The target is an Ig-like domain-containing protein from the bacterium Nonomuraea, possibly a single domain of a longer chain. The binder is an antibody Fv, with heavy chain H: and light chain L:. Residues without a prefix belong to the target, and all numbering runs sequentially along each chain.

Target sequence: MVGWCIAVLGAAMLAAPSTQAAGGYICVTGEFSQGRVSAENCAGNGLRDVTVIIWYGDAGTYTCRNATFYPLASHLEATGCAV

Starting binder, heavy chain then light chain: VH: QVQLVQSGAEVKKPGSSVKVSCKASGGTFGGYPVSWVRQAPGQGLEWMGWIIPKYGITNYAQKFQGRVIITADESSNTAYMELNSLKSEDTAVYYCAKGRLRVRMDPDAPPPPGMDIWGQGTMVTVSS VL: DIVLTQTPLSLPVSLGDQASISCRSSQSLEQYEFFIQLHWYLQKPGQSPKLLIYKASNRASGVPDRFSGSGSGTDFTLKISRVEAEDLGVYFCSQLSVNLHTTFGAGTKLELK

Computed backbone of the complex, before any changes:
Amino acid sequence: MVGWCIAVLGAAMLAAPSTQAAGGYICVTGEFSQGRVSAENCAGNGLRDVTVIIWYGDAGTYTCRNATFYPLASHLEATGCAV
Amino acid sequence: QVQLVQSGAEVKKPGSSVKVSCKASGGTFGGYPVSWVRQAPGQGLEWMGWIIPKYGITNYAQKFQGRVIITADESSNTAYMELNSLKSEDTAVYYCAKGRLRVRMDPDAPPPPGMDIWGQGTMVTVSS
Amino acid sequence: DIVLTQTPLSLPVSLGDQASISCRSSQSLEQYEFFIQLHWYLQKPGQSPKLLIYKASNRASGVPDRFSGSGSGTDFTLKISRVEAEDLGVYFCSQLSVNLHTTFGAGTKLELK
């Protein structure tokens, strides 16, 4: 619980092997503003504690607490994001 | 410079599975996609899918969806491609390849390159 | 998926000739002008493919300037201004779509007459 549990993963999950994969997305374009990512032409999965990689626009790798993926539009909205 | 070293040739029976490995040497995969591409004898190149090993993000060609599983083990710098329910038409050389899909923050940045680092290929023969 | 049609499938040449290879896509590759992901590879006998041209017109590191790529939309061309013996092999175009899937053309074999 202490220190270990304040990590982005649950306490048991922080003891997982180094091969633990978090959910995530790669997006061709995206914007980052005020902790939010709005991105286009994305592929991936995940709803919480995701990695979002934006290739163009506000390019970078973000860690986001929440994500909503719209598969028909290939559109991603994510919140609680930091570089 | 990163090099991709693949596992050795395999001979398989129809209906079985094969798992080919691709080890990064002289560096890590990082946050870059690793693709699997196959080539049947005398034929062209066929993309199967990719993984971003650092994050476990995968994308599969529709033809192979449900038959291929692409995984990675960051601790060993190795990516894997497993193809199930093998048939004779799966006889091919299987390549792993890595691009320098580094995204620049500058909108004038050069585009991500194609796959410019290739493994040596792994021949998989499916015969009875 | 996007289909890439290469022409010709076989291109016999003499050394010193100019060579031209076409790649036509079933859909425009310019949904974003900055995201033209049309690439060219050379595969020599017994070797892995090697990247020659990325994003239609950019030469990869170490590729001689006798190779050039051009085109837009659905029509792309690879040219070799003066063919040398080391240029012989099979040329493939490829694309990365906005859904992040890759496809390849069937290949063009550049060979001596």
């Amino acid at each position: 619980m202490v220190g270990w549990c304040i990590a982005v993963l649950g306490a048991a999950m922080l003891a997982a092997p180094s091969t633990q994969a978090a959910g995530g997305y790669i997006c061709v374009t995206g914007e980052f503003s005020q902790g939010r990512v709005s991105a286009e032409n994305c592929a991936g999965n995940g709803l919480r504690d995701v990695t979002v990689i934006i290739w163009y626009g506000d390019a970078g790798t973000y860690t986001c607490r929440n994500a909503t993926f719209y598969p028909l539009a290939s559109h991603l909205e994510a919140t609680g994001c930091a570089v | 410079q990163v090099q991709l070293v693949q596992s050795g040739a395999e001979v398989k029976k129809p209906g079985s599975s094969v798992k080919v490995s691709c080890k990064a040497s002289g560096g890590t995969f990082g946050g870059y996609p690793v693709s699997w591409v196959r080539q049947a004898p005398g034929q062209g190149l066929e993309w199967m899918g990719w993984i971003i090993p650092k994050y476990g993000i995968t994308n599969y060609a529709q033809k192979f969806q449900g038959r291929v599983i692409i995984t990675a083990d960051e601790s060993s710098n190795t990516a894997y491609m497993e193809l199930n329910s093998l048939k004779s038409e799966d006889t091919a050389v299987y390549y792993c390849a890595k691009g320098r899909l580094r995204v620049r923050m500058d909108p004038d940045a050069p585009p991500p390159p194609g796959m410019d680092i290739w493994g040596q290929g792994t021949m998989v023969t499916v015969s009875s | 998926d996007i289909v890439l049609t290469q022409t010709p499938l076989s291109l016999p040449v003499s050394l010193g000739d100019q060579a031209s290879i076409s790649c036509r896509s079933s859909q425009s590759l310019e949904q974003y002008e900055f995201f033209i992901q049309l690439h060219w590879y050379l595969q020599k006998p017994g070797q892995s493919p090697k990247l020659l041209i990325y994003k239609a017109s950019n030469r990869a590191s170490g590729v001689p300037d006798r190779f050039s790529g051009s085109g837009s939309g659905t029509d792309f061309t690879l040219k070799i201004s003066r063919v040398e013996a080391e240029d012989l092999g099979v040329y493939f175009c490829s694309q990365l779509s906005v859904n992040l899937h890759t496809t390849f053309g069937a290949g063009t074999k550049l060979e001596l007459k």

The site spans neighbouring strands and the loops beside them. Its nonpolar part includes I26, V28, I53, W55 and Y56; around these lie small or polar residues such as G24, A43, N41, T51 and T61. In the starting design, H:W50 and H:I52 pack on I26, H:Y55 covers T51 and I53, and H:I57 rests on G24 and Y25. From the light chain, L:Y32, L:F34, L:F35 and L:L100 cover V28, T29, N41, A43, W55 and Y56.

Structures and binding changes alike are computed by a structure prediction model; none is measured.

## Design 1: H:Y55L/H:G114A/L:F34G

H:Y55 packs on T51 and I53, and L:F34 on T29 and Y56. H:G114 has no lasting contact. Probably, H:Y55L/H:G114A/L:F34G leaves the binder binding the target less tightly, by prediction, so the start remains the best design so far. H:L55 keeps its old contacts and adds G24 and Y25, but L:G34 touches nothing steadily. Glycine has no side chain to replace the lost aromatic packing, which may explain the drop.

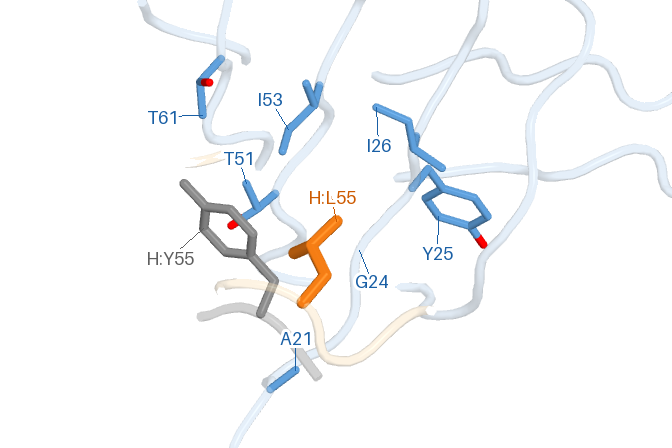
H:Y55L near A21, G24, Y25, I26, T51, I53 and T61, with the old side chain gray, the new one orange and target residues blue. The close-ups each come from a single predicted structure, whose polar contacts are dashed; the text counts only contacts that most of the models share.

## Design 2: H:I57L/L:L100M

Both substitutions exchange one nonpolar side chain for another. H:I57 packs on G24 and Y25; L:L100 packs on I26, A43 and W55. The H:I57L/L:L100M mutation is predicted to compromise affinity for the target, and the start is kept. The model settles on no reliable placement for this variant, so there are no new contacts to interpret and the cause stays open.

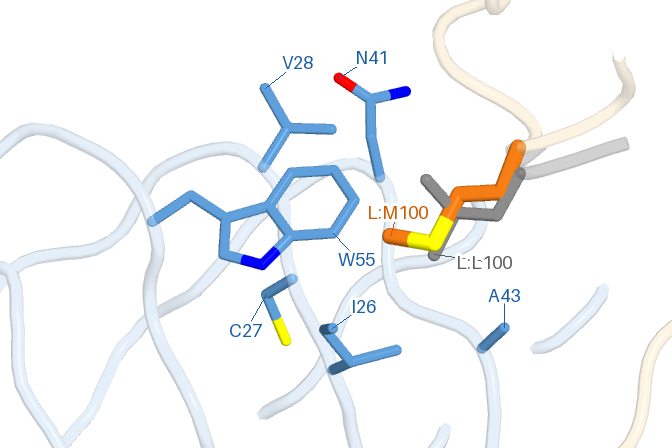
L:L100M near I26, C27, V28, N41, A43 and W55.

## Design 3: H:R104V/H:M105A/L:Q31H

H:R104 and H:M105 make no steady contact in the starting design, while L:Q31 only grazes N41. The H:R104V/H:M105A/L:Q31H variant of the binder keeps its affinity, according to the prediction; the start stays in place. H:V104 now lightly meets A59, G60 and T61, H:A105 brushes A59, and L:H31 loses touch with N41. With so little contact lost or gained, a small net effect is plausible.

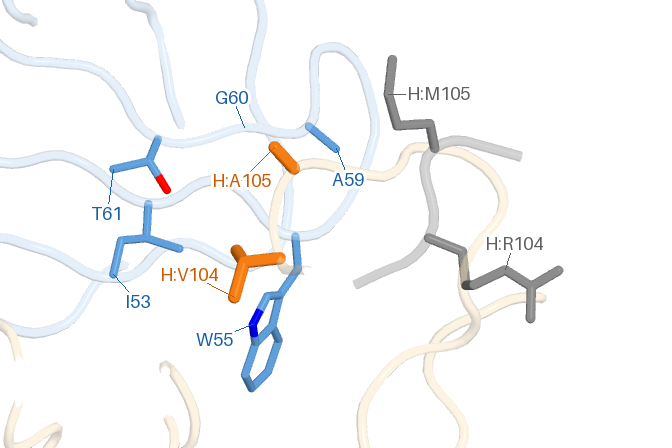
H:R104V and H:M105A near I53, W55, A59, G60 and T61, with the old binder laid onto the new pose.

## Design 4: H:G31E/H:P113F

Neither H:G31 nor H:P113 contacts the target steadily beforehand. Here H:G31E/H:P113F is examined. Binding to the target is predicted to be enhanced by it, and both substitutions carry forward in a new best design. H:F113 packs on W55, while H:E31 still makes no steady contact. The binder also shifts: H:V103 reaches I26 and its backbone hydrogen-bonds to W55, L:N99 hydrogen-bonds to S74, and L:L96 leaves W55. Aromatic packing on W55 probably helps, though the two substitutions are not separated.

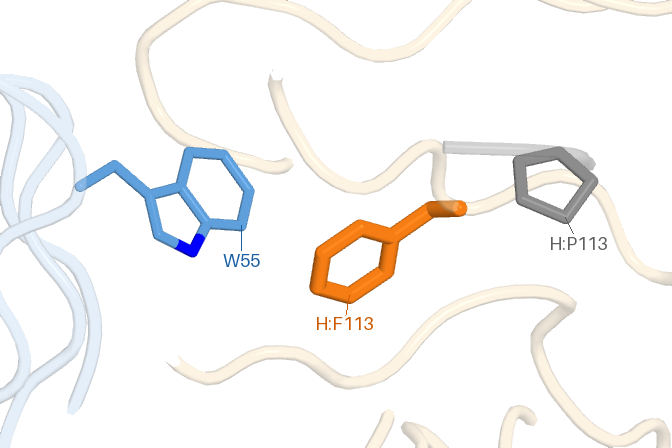
H:P113F beside W55, with the old binder laid onto the new pose.

## Design 5: H:Y55L/H:N59Y/H:R104K

In the best design so far, H:Y55 packs on T51, I53 and T61, H:N59 packs on A43, and H:R104 lightly touches I53 and T61. H:Y55L/H:N59Y/H:R104K yields a binder that, compared to the best design so far, is predicted to grip the target less firmly; it is set aside. H:L55 holds T51 and I53 but not T61, H:Y59 stays on A43, and H:K104 finds no steady contact. Weaker coverage of T61 is one possible reason.

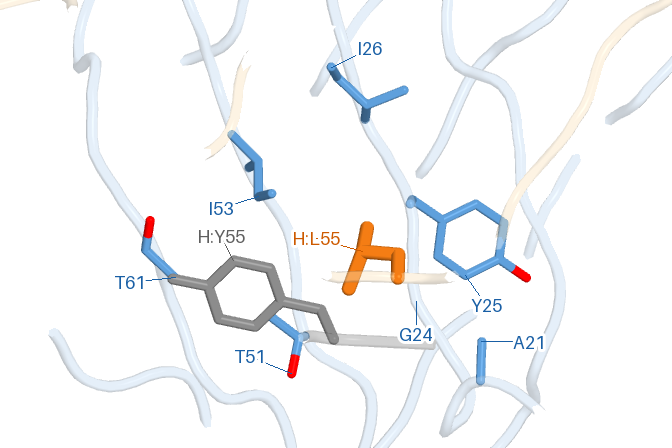
H:Y55L near A21, G24, Y25, I26, T51, I53 and T61.

## Design 6: L:V98K/L:N99G

L:V98 packs on N41, and L:N99 hydrogen-bonds to N41 and S74. Probably, L:V98K/L:N99G leaves the binder binding the target just as tightly, on the model's estimate, and the best design so far does not change. L:K98 packs on A73 and S74 instead, while L:G99 keeps only light contact with C42, A43 and S74. Elsewhere H:P112 gains W55 and H:V103 loses I26. The lysine's new packing may offset the hydrogen bonds that glycine gives up.

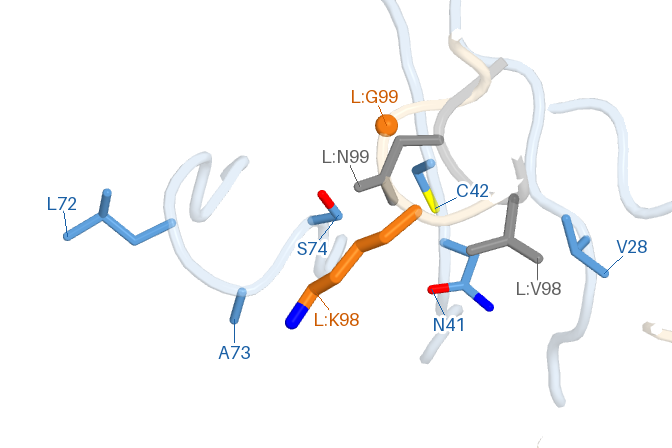
L:V98K and L:N99G near V28, N41, C42, L72, A73 and S74.

## Design 7: H:P107S/L:E30V/L:F35L

H:P107 and L:E30 have no steady contact, whereas L:F35 packs on V28 and W55. The H:P107S/L:E30V/L:F35L mutation is predicted to spare affinity for the target, and the previous best is retained. L:L35 stays on V28 but leaves W55, and the other two positions remain without steady contact. H:V103 also loses I26 and W55. The contacts alone do not explain why these losses cost so little.

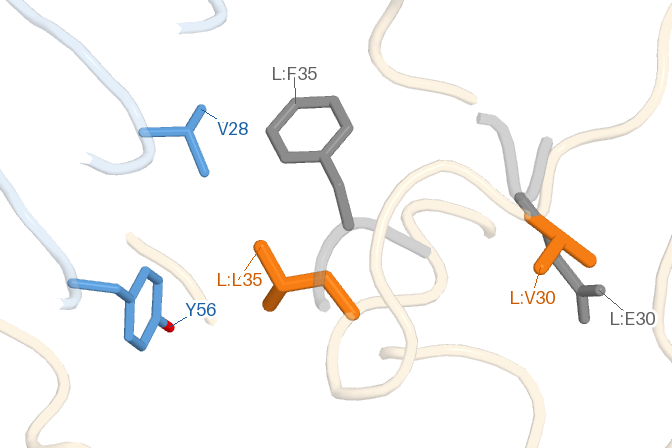
L:E30V and L:F35L near V28 and Y56, with the old binder laid onto the new pose.

## Design 8: H:Y55R/H:I57V/L:N99Y

H:Y55 covers T51, I53 and T61, H:I57 covers G24 and Y25, and L:N99 hydrogen-bonds to N41 and S74. The H:Y55R/H:I57V/L:N99Y variant of the binder loses affinity, and by a wide margin in the prediction; nothing is carried forward. H:R55 retains only T51 and H:V57 only G24. L:Y99 packs on S74 and hydrogen-bonds to the backbone of L72. Arginine's charge probably suits the nonpolar surface of I53 poorly.

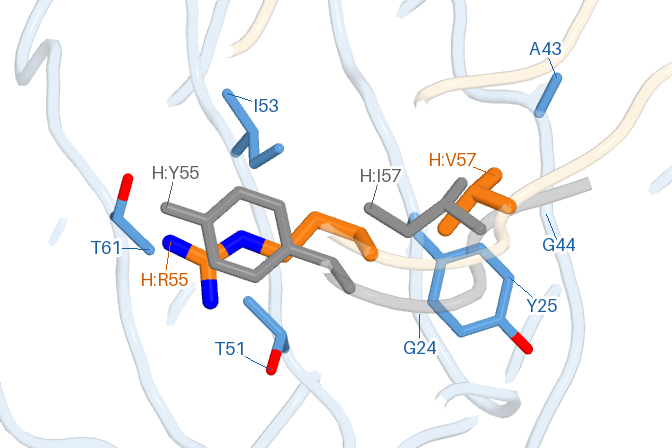
H:Y55R and H:I57V near G24, Y25, A43, G44, T51, I53 and T61.

## Design 9: H:I57T/H:N59I

H:I57 packs on G24 and Y25, and H:N59 on A43. Here H:I57T/H:N59I is examined. Binding to the target is predicted to be diminished by it, leaving the best design so far as it was. H:T57 moves to G44, and H:I59 only skims A43. H:P112 gains W55, but H:V103 loses both I26 and its backbone hydrogen bond to W55. Threonine is more polar than isoleucine, which may weaken the packing at H:57.

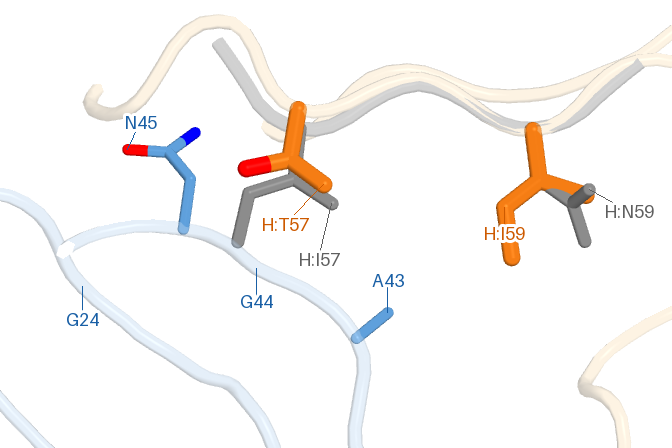
H:I57T and H:N59I near G24, A43, G44 and N45, with the old binder laid onto the new pose.

## Design 10: H:P111V/L:Y32W/L:L100R

H:P111 packs on W55. L:Y32 packs on V28 and T29 and hydrogen-bonds to N41, while L:L100 packs on I26, A43 and W55. H:P111V/L:Y32W/L:L100R yields a binder that, compared to the best design so far, is predicted to grip the target far less firmly, and it is not kept. H:V111 and L:W32 have no steady contact. L:R100 holds A43 and W55 and hydrogen-bonds to the backbone of N41, but leaves I26. A charged side chain is probably a poor replacement for leucine in this largely nonpolar spot.

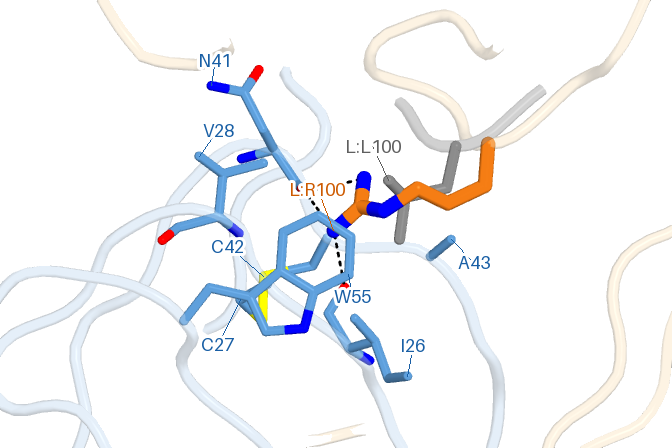
L:L100R near I26, C27, V28, N41, C42, A43 and W55.

## Design 11: H:Y55S/H:T58I

H:Y55 packs on T51, I53 and T61, and H:T58 hydrogen-bonds to N45. Probably, H:Y55S/H:T58I leaves the binder binding the target less tightly, as modelled, so neither substitution is adopted. Both new side chains lack steady contact. H:E31 gains a hydrogen bond to T61 and H:F113 reaches I26, but H:V103 loses I26 and W55. Serine is probably too small to replace tyrosine's packing.

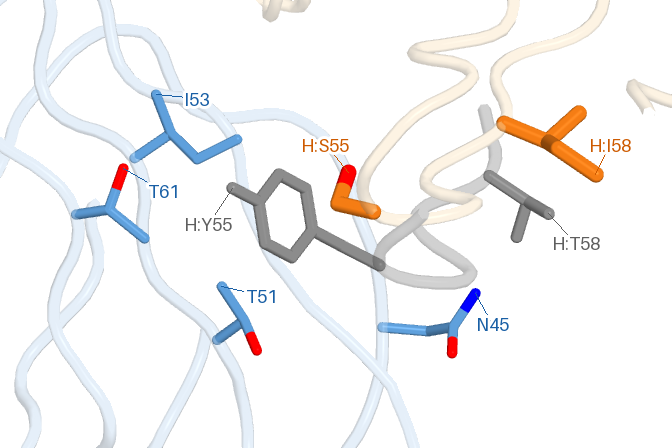
H:Y55S and H:T58I near N45, T51, I53 and T61.

## Design 12: H:I52L/H:Y55L/H:M105D

H:I52 has no steady contact in the best design so far. H:Y55 packs on T51, I53 and T61, and H:M105 on A59. The H:I52L/H:Y55L/H:M105D mutation is predicted to boost affinity for the target, and all three substitutions join H:G31E and H:P113F in a new best design. H:L52 packs on I26, H:L55 on G24, T51 and I53, and H:D105 lightly touches G57 and A59. H:E31 now packs on I53 and hydrogen-bonds to T61, and H:Y32 packs on W55, while H:V103 loses I26 and W55. Better nonpolar packing by the leucines may contribute, but no single substitution is isolated.

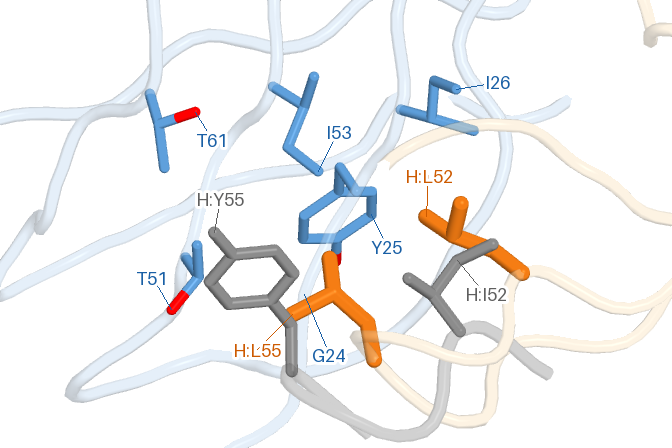
H:I52L and H:Y55L near G24, Y25, I26, T51, I53 and T61.

## Design 13: L:V98T/L:N99Q/L:L100T

In the new best, the backbone of L:V98 hydrogen-bonds to N41 and S74, L:N99 lightly touches S74, and L:L100 packs on N41, C42 and A43. The L:V98T/L:N99Q/L:L100T variant of the binder loses affinity in the prediction, and the best design so far stands. L:T98 keeps both backbone hydrogen bonds, and L:Q99 brushes P71, L72 and S74. L:T100 makes only slight contact with N41 and A43, probably because it is smaller and more polar than leucine.

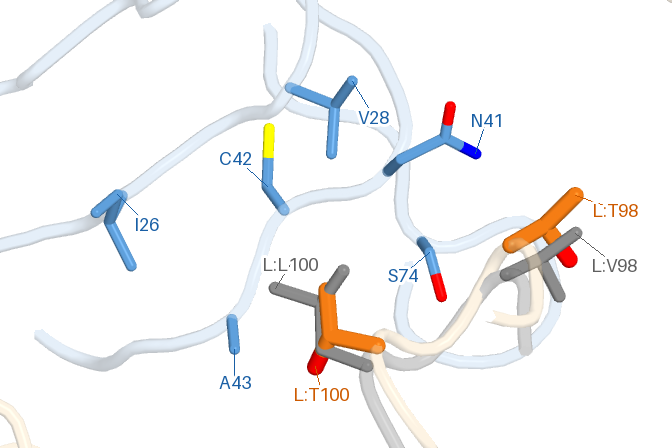
L:V98T and L:L100T near I26, V28, N41, C42, A43 and S74.

## Design 14: H:R104Y/L:Y32F/L:L100N

H:R104 packs on G60 and hydrogen-bonds to T61. L:Y32 packs on and hydrogen-bonds to E40, and L:L100 packs on N41, C42 and A43. Here H:R104Y/L:Y32F/L:L100N is examined. Binding to the target is predicted to be strongly diminished by it, so the earlier residues stay. H:Y104 packs on A59 and G60 without the T61 hydrogen bond, L:F32 moves to N41, and L:N100 hydrogen-bonds to the backbone of N41 and C42. Phenylalanine lacks tyrosine's hydroxyl, so losing the E40 hydrogen bond may be part of the cost.

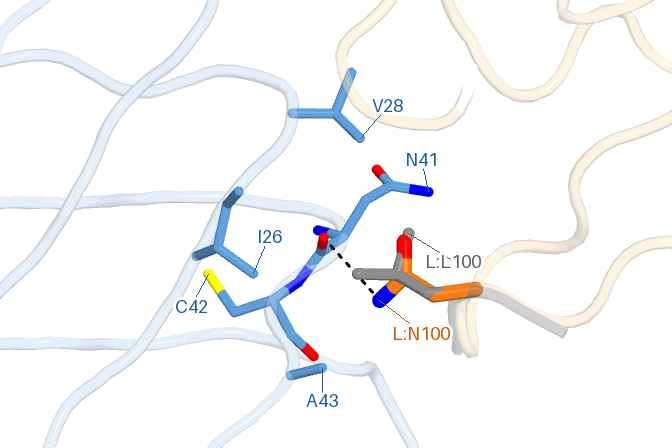
L:L100N near I26, V28, N41, C42 and A43.

## Design 15: H:L52R/H:I57T/L:F35Y

H:L52 packs on I26, H:I57 on G24, Y25 and G44, and L:F35 on Y56. H:L52R/H:I57T/L:F35Y yields a binder that, compared to the best design so far, is predicted to grip the target far less firmly, and it is dropped. The modelled placement is too uncertain to assign new contacts. Putting arginine's charge where leucine meets I26 is a plausible cause, though the three substitutions are not separated.

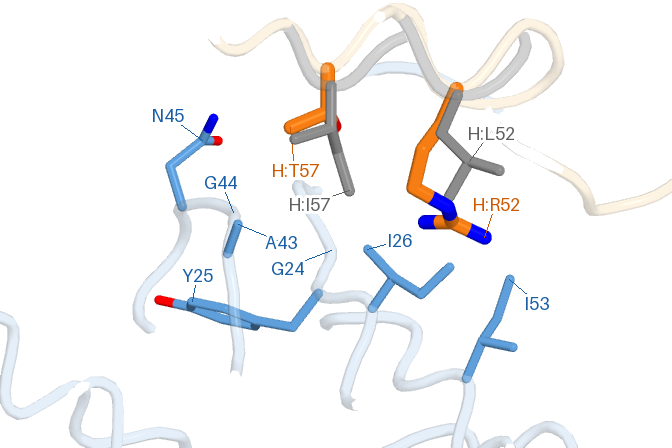
H:L52R and H:I57T near G24, Y25, I26, A43, G44, N45 and I53, with the variant laid onto the earlier design's pose.

## The final design and what the site wants

The overall best is design 12, predicted to bind far better than the start. It carries H:G31E, H:I52L, H:Y55L, H:M105D and H:P113F.

Final binder, heavy chain then light chain: VH: QVQLVQSGAEVKKPGSSVKVSCKASGGTFGEYPVSWVRQAPGQGLEWMGWILPKLGITNYAQKFQGRVIITADESSNTAYMELNSLKSEDTAVYYCAKGRLRVRDDPDAPPPFGMDIWGQGTMVTVSS VL: DIVLTQTPLSLPVSLGDQASISCRSSQSLEQYEFFIQLHWYLQKPGQSPKLLIYKASNRASGVPDRFSGSGSGTDFTLKISRVEAEDLGVYFCSQLSVNLHTTFGAGTKLELK

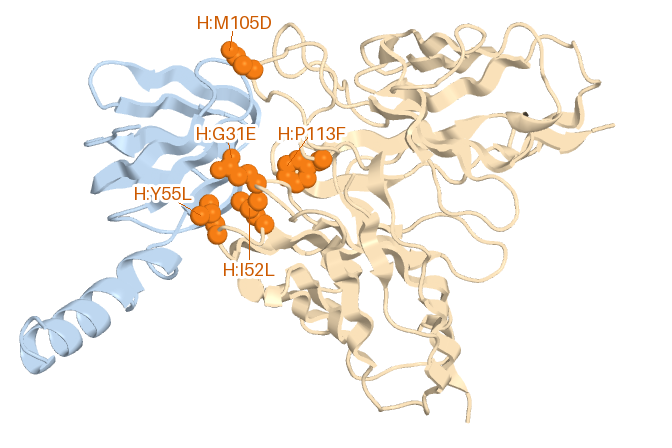
The whole final complex, with the target pale blue, the binder pale orange and side chains that differ from the start shown as orange spheres.

The predictions favor a nonpolar heavy-chain patch over I26, I53 and G24, built from H:W50, H:L52, H:L55 and H:I57. Isoleucine is the safest choice at H:57, since leucine, valine and threonine appear only in weaker designs, always alongside other changes. H:55 depends on its surroundings: leucine appears in two weaker designs and in the best one, while arginine and serine appear only in weaker ones.

At the edge of that patch, H:E31 and H:R104 both hydrogen-bond to T61 in the final model. Valine at H:104 is tolerated in the starting background, but lysine and tyrosine come with later losses. W55 and Y56 suit aromatic and proline contacts, here from H:Y32, H:P111, H:P112 and L:F35.

On the light chain, leucine is favored at L:100, because methionine, arginine, threonine and asparagine all accompany losses. Tyrosine is favored at L:32, where it hydrogen-bonds to E40; tryptophan and phenylalanine both appear in much weaker designs. L:98 and L:99 accept lysine and glycine together, so that edge looks more forgiving, though not of every combination.

The main things to avoid are charge facing I26 or I53 and small polar side chains where broad nonpolar packing is needed. Because most substitutions are tested in groups, these are preferences to test singly, not settled rules.